Engineer: The target is a TPR repeat-containing protein from Planctomycetota, with this sequence: MSRREKIEAMLVDDPTDTFLRYSLAMEFRSEGNSEQSLEKLGELTRDKEPYVPAFFMAGQQLVELGRVDEARGMLRDGIEEARRQGNSHAAAEMSELLASLGSLGEGSDADEDDDL

The starting design is a 94-residue minibinder: MKEKKIKKKIKAILRRIFNSPFFLELGGASGISDDDFLELLEMYRKVLNNDDPSESDLEKLINLLEKNYKDYGDYAFEILLRRIRRLIRKLKKQ

Predicted complex (target, then binder):
């Protein structure tokens, strides 16, 4: 069985398990299936107790896909949730990624990248 | 001290580890083997989804985390794993 299929079999027994659902999303990402990965991560961000790593990984994936405005929204929501959960380390990690998105246009041009 | 209380403390620290952004990279950029990763998932279920996990299962999970976590040298998680190790030693004395 593939790694993803083994995780899916575990989820039959524990369908709401946060870490197994997250692991499945990461396997979809590794298989190049970004759409299913983002769908699963989005579900984790909307749980009653949101899974903070899901915000970061969804944000990172959205950046990779060029969906930068969506990435900013995901990271801002993740920062707020990490702070609510008392997870200052996660909030700092996401803040760093969010800040890097503000500099992407500068990195592609001397001062401006809005010609396109 | 009661075994169940010690195990509850160990599980609370483990939940902090599994909610850490560092753990985001164990499956992707960590270099963890497929065998170790699948065993980690199995031990995660046996420990965190169990009100009274065995000492053996607790040790297996911690050994997997230490083996794969130390490769990245993240000092913050070394402290958390050492706390768990102290609690496991207390558990063995019960």

How does it sit on the target?

Analyst: Every structure and outcome here is a prediction, and none rests on measurement. The binder's helix 3 lays L41 against a largely hydrophobic patch of target I7, M10, F19, L20 and S23. On either side, binder D34 forms a salt bridge with target R3, and binder R45 pairs with target D13 and D14. Binder F18, F23 and Y44 gather around target F19, with Y44 also hydrogen bonding to target D17. From helix 2, binder P21 and L24 reach target A90 and Y22, respectively.

Engineer: What does F18Y/R45Q, in helices 1 and 3, do?

Analyst: It is computed to be strongly unfavorable, so the starting design stays. Binder F18 originally touches target F19 and makes a backbone hydrogen bond to target Y51, while R45 lies against target M10 and L20 beside its salt bridges. The pair adds a hydroxyl and removes a positive charge, but the variant cannot be placed reliably on the target, and neither substitution can be blamed alone.

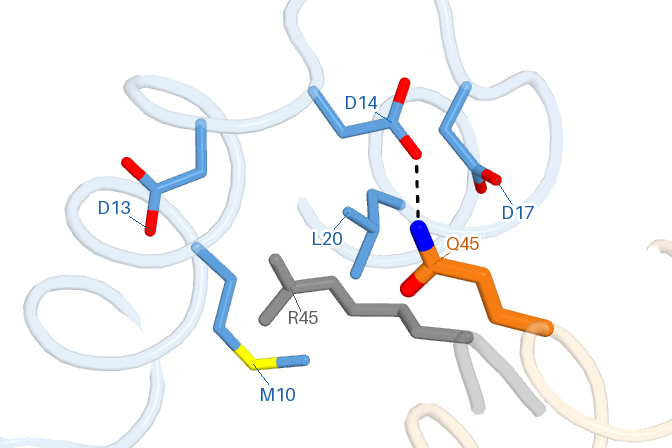
Binder R45Q, with the old side chain gray, the new one orange, and target M10, D13, D14, D17 and L20 blue. In every panel, a dashed line is a polar contact in that particular model; the text counts only contacts that most of the models share.

Engineer: What about F22K/G28F, both in helix 2?

Analyst: That design is more likely to bind, by the model, and becomes the best design so far. Neither position has a stable contact beforehand. Now K22 makes a backbone hydrogen bond to target E93, and F28 rests against target F19 and Y22. A ring in place of glycine plausibly covers more of that aromatic surface, and lysine suits an acidic neighborhood, though their contributions cannot be separated.

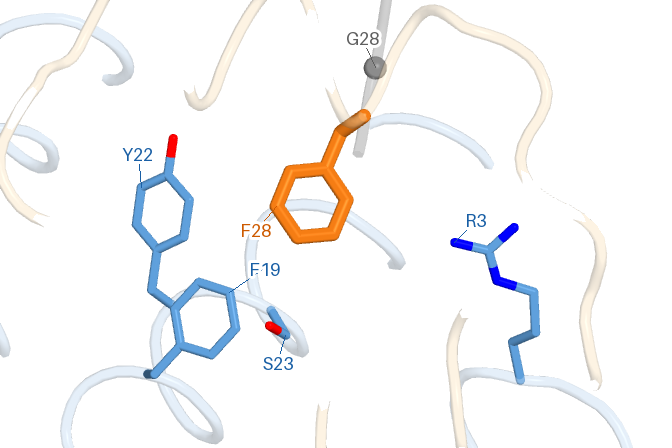
Binder G28F with target R3, F19, Y22 and S23.

Engineer: How does the loop substitution I32Q fare on that design?

Analyst: It is computed to be neutral and is not kept. I32 has a backbone hydrogen bond to target R3, whereas Q32 only grazes that residue, which suggests the bond is dispensable.

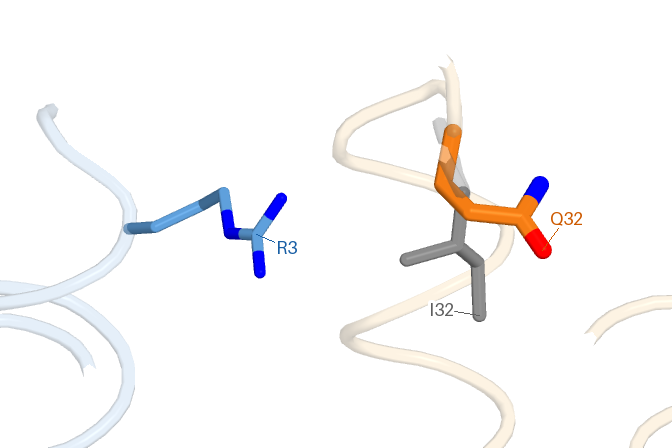
Binder I32Q beside target R3.

Engineer: And reversing a charge in helix 3 with R45D?

Analyst: Binding is about as likely as before, by the model, and R45 stays. Aspartate still touches target M10 but loses target L20, and the salt bridge with target D14 gives way to neighboring negative charges. The contacts don't explain this tolerance. It does suggest that losing arginine is not enough to account for the F18Y/R45Q result.

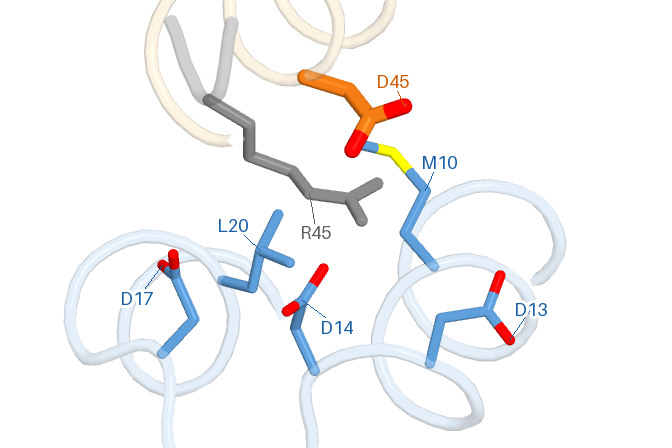
Binder R45D with target M10, D13, D14, D17 and L20.

Engineer: What happens next door with Y44F?

Analyst: The substitution is computed to be unfavorable and is dropped. Either ring lies against target F19, and Y44 has no hydrogen bond to lose in the best design so far. Elsewhere, binder F18 and N19 lose backbone hydrogen bonds to target Y51 and N87, and binder P21 leaves target A90. Those losses may outweigh gains such as a salt bridge from binder R45 to target D17.

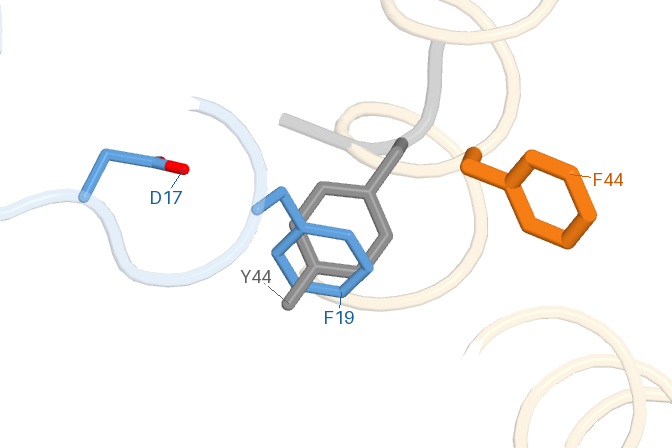
Binder Y44F near target D17 and F19.

Engineer: What comes of A76Y, in helix 5?

Analyst: It makes the design far more likely to bind, by the model, and is carried forward. Alanine has no lasting contact, while tyrosine reaches target H89. Binder L40 also gains contact with target F19. The likely benefit is that a large ring spans a gap a methyl group cannot, bringing helix 5 into the interface.

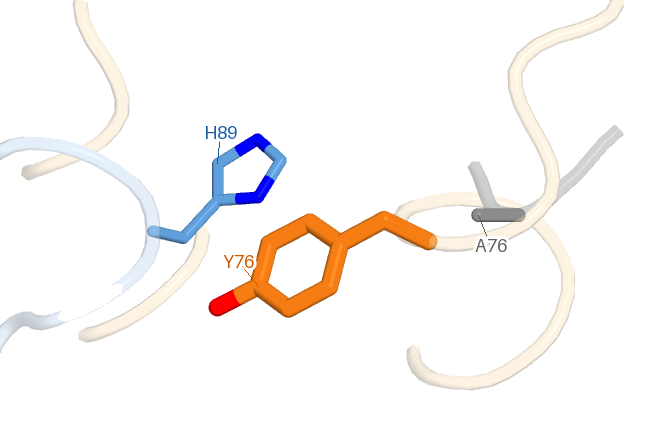
Binder A76Y beside target H89.

Engineer: Back in helix 3, how does N49K compare?

Analyst: The computed effect is neutral, so N49 remains. Its hydrogen bonds to target D14 and D17 become salt bridges from lysine. The charges match, but pairing them costs some hydration and side-chain freedom, which may leave no net gain.

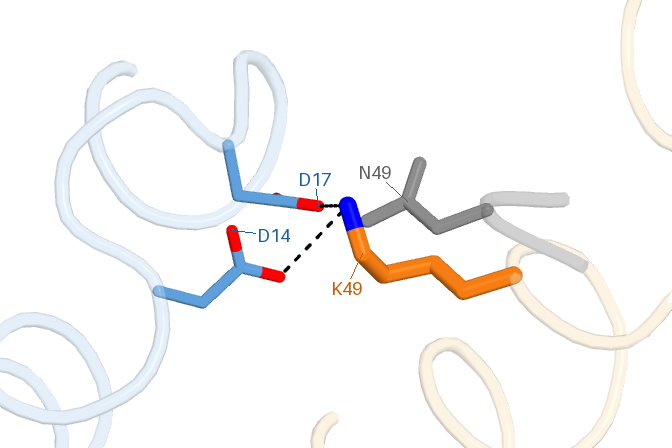
Binder N49K with target D14 and D17.

Engineer: What does the Y76F trial show?

Analyst: By the model, binding is about equally likely, and tyrosine is retained. Phenylalanine meets target H89 as tyrosine does. This suggests that the gain over alanine comes from the ring, with little owed to the hydroxyl.

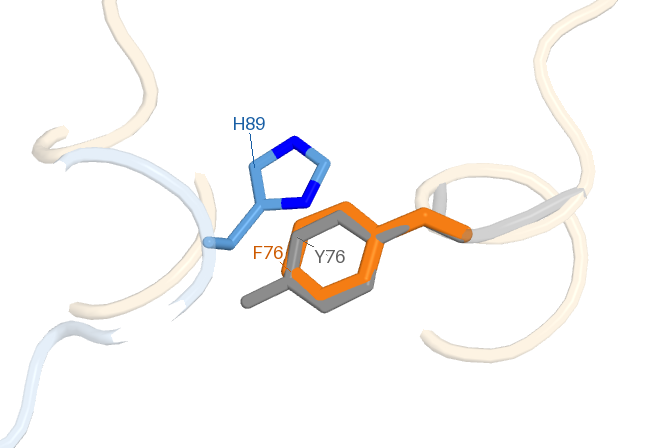
Binder Y76F beside target H89.

Engineer: And D34S/L40E, both in helix 3?

Analyst: Together they are computed to be unfavorable and are set aside. S34 only brushes target R3, where D34 has a salt bridge, and E40 gives up leucine's contact with target F19. Serine cannot balance arginine's charge, and glutamate is a poor partner for a nonpolar surface, so either or both could be responsible.

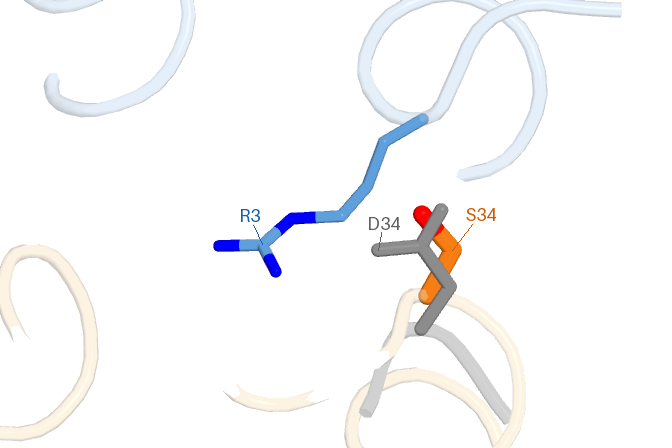
Binder D34S beside target R3.

Engineer: How about G27V, in helix 2?

Analyst: It is computed to be favorable and joins the best design so far. Neither glycine nor valine holds a contact with the target, so the contacts offer no explanation. Replacing a flexible glycine might steady the helix that presents binder F28, but that is an inference.

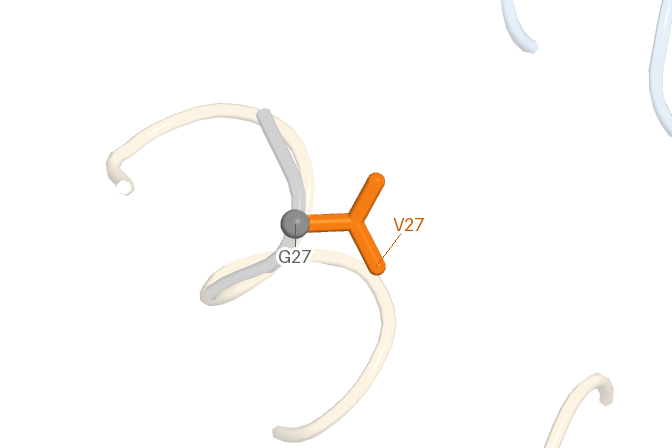
Binder G27V, with no target residue near enough to be drawn.

Engineer: What is the effect of F37R/L40V in helix 3?

Analyst: The design is less likely to bind, by the model, and neither substitution is kept. Like F37, R37 lies along target R3, but it puts two positive charges close together. The shorter V40 no longer reaches target F19. Repulsion and lost hydrophobic contact are both plausible causes.

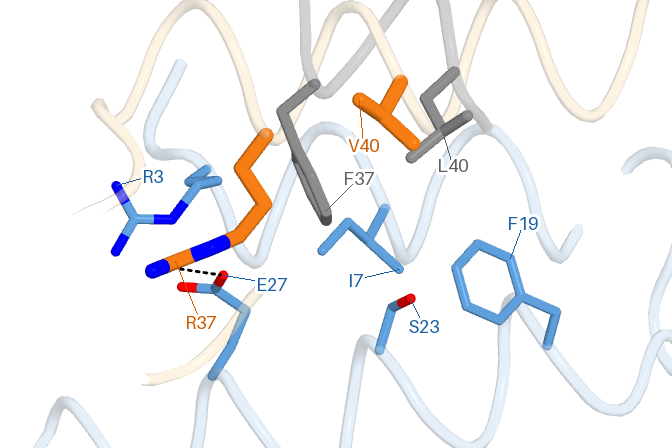
Binder F37R/L40V with target R3, I7, F19, S23 and E27.

Engineer: And F28L/L40N?

Analyst: This pair is computed to be unfavorable too, and is discarded. L28 keeps the contacts F28 has with target F19, Y22 and M26 but misses target S23. The polar N40 loses target F19, and binder K22 loses a salt bridge to target E96. All three trials replacing L40 fare worse, which points toward leucine there, although each includes another substitution.

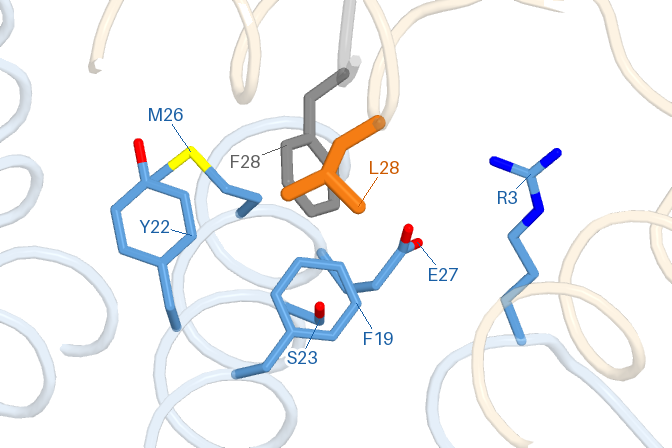
Binder F28L with target residues including F19, Y22, S23 and M26.

Engineer: What does Y44L do?

Analyst: It is computed to make no real difference, so Y44 stays. Leucine takes over the contact with target F19. In this design, neither the ring nor the hydroxyl seems essential, so the earlier Y44F result cannot simply be read as a need for the hydroxyl.

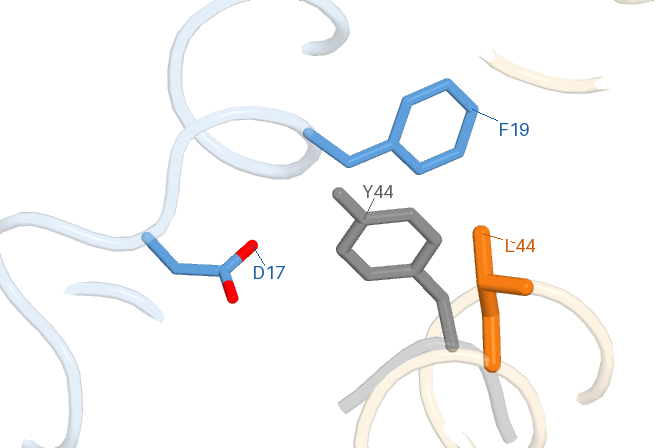
Binder Y44L near target D17 and F19.

Engineer: How does L24I fare in helix 2?

Analyst: The design is no more or less likely to bind, by the model, and keeps leucine. L24 touches target F19, Y22 and P53, while isoleucine, branching closer to the backbone, retains Y22 and P53. Other binder residues still cover target F19, perhaps making that loss easy to absorb.

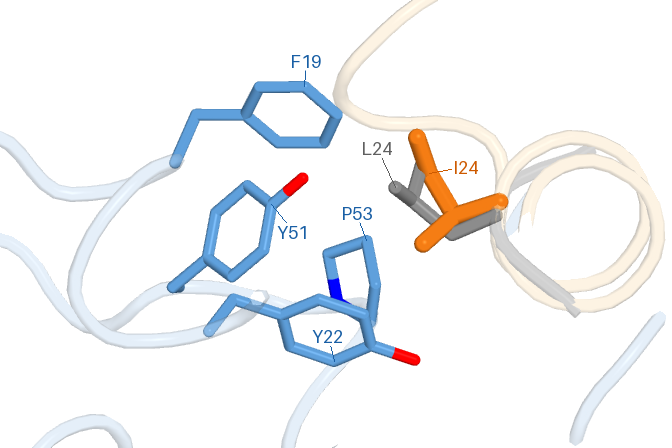
Binder L24I with target F19, Y22, Y51 and P53.

Engineer: What about L41M, in helix 3?

Analyst: Methionine is computed to be unfavorable and is not adopted. It touches target I7, M10, F19 and L20, just as leucine does, although binder L40 loses target F19 and binder R45 loses target D14. Since its partners are unchanged, shape may be the issue: a longer, more flexible chain may fit this patch less snugly.

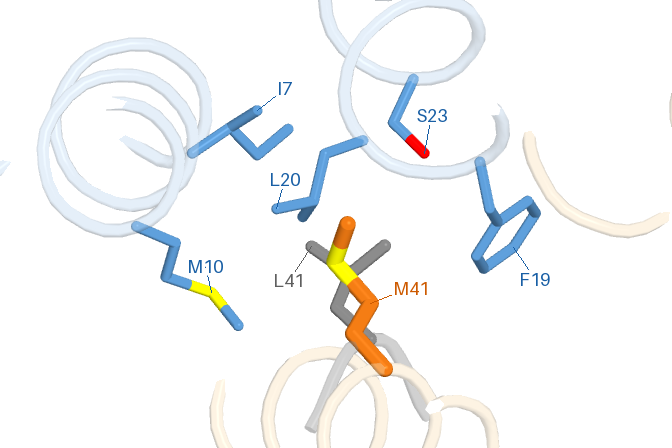
Binder L41M with target I7, M10, F19, L20 and S23.

Engineer: And F18L/F77L, in helices 1 and 5?

Analyst: The pair is computed to be neutral, and both phenylalanines remain. L18 preserves the contact with target F19 and the backbone hydrogen bond to target Y51, so a ring seems unnecessary for either. F77 only skims target E93, so little is lost when L77 makes no regular contact.

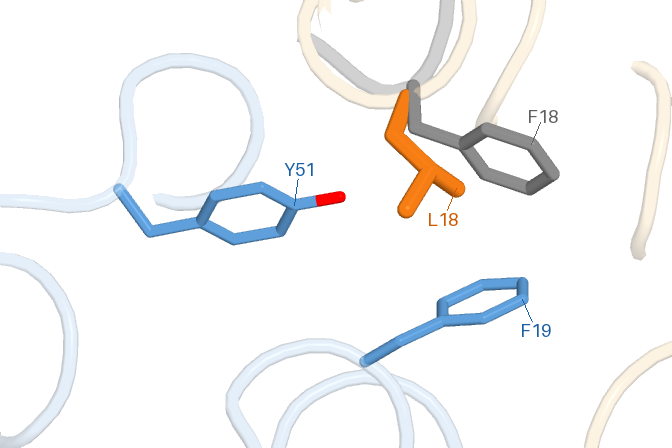
Binder F18L with target F19 and Y51.

Engineer: What happens with E25Q/F37L, in helices 2 and 3?

Analyst: The result is more likely to bind, by the model, and becomes the best design so far. Q25 stays against target F56 and M57 but lacks glutamate's hydrogen bond to target Q60, and L37 keeps the contact with target R3. Binder L24 gains a backbone hydrogen bond to target Y22, and binder L41 reaches target S23. An uncharged residue 25 may suit its nonpolar neighbors, or a smaller residue 37 may let helix 3 settle, but the trial isolates neither.

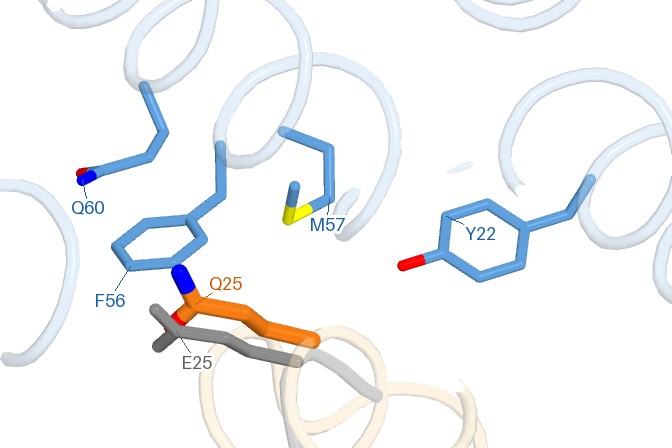
Binder E25Q with target Y22, F56, M57 and Q60.

Engineer: Which design is best overall?

Analyst: The one carrying F22K/E25Q/G27V/G28F/F37L/A76Y. By the model, it is far more likely to bind than the starting design, and its interface is predicted with confidence. Its sequence is: MKEKKIKKKIKAILRRIFNSPKFLQLVFASGISDDDLLELLEMYRKVLNNDDPSESDLEKLINLLEKNYKDYGDYYFEILLRRIRRLIRKLKKQ

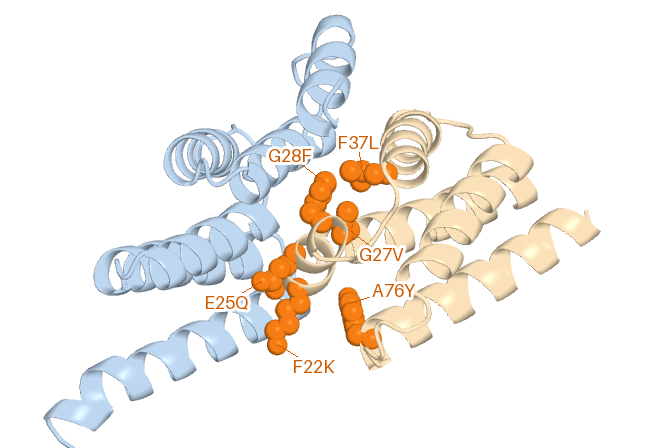
The final complex, with the target pale blue, the binder pale orange and the side chains that differ from the start as orange spheres.

Engineer: So what does this target want from a binder?

Analyst: The predictions favor broad hydrophobic coverage around target F19 and Y22, supplied by binder positions 18, 24, 28, 40, 41 and 44. At 41, which also meets target I7, M10 and L20, leucine is preferred to methionine. There is more freedom nearby, with isoleucine tolerated at 24 and leucine at 18 and 44. The clearest single gain is an aromatic ring at 76 against target H89, and valine is favored over glycine at 27 without a direct contact.

With less certainty, because they arrive in pairs, the predictions favor binder F28 on target Y22 and M26, binder K22 by target E93 and E96, binder Q25 on target F56 and M57, and binder L37 along target R3. The acidic patch at target D14 and D17 seems largely indifferent to the charge at binder 45 or 49.

The substitutions to avoid are Y44F and L41M, each computed to be unfavorable alone, and especially the F18Y/R45Q combination. The paired trials also argue against a shorter or polar side chain at binder 40, and against removing binder D34 or placing a positive charge at 37, both of which face target R3.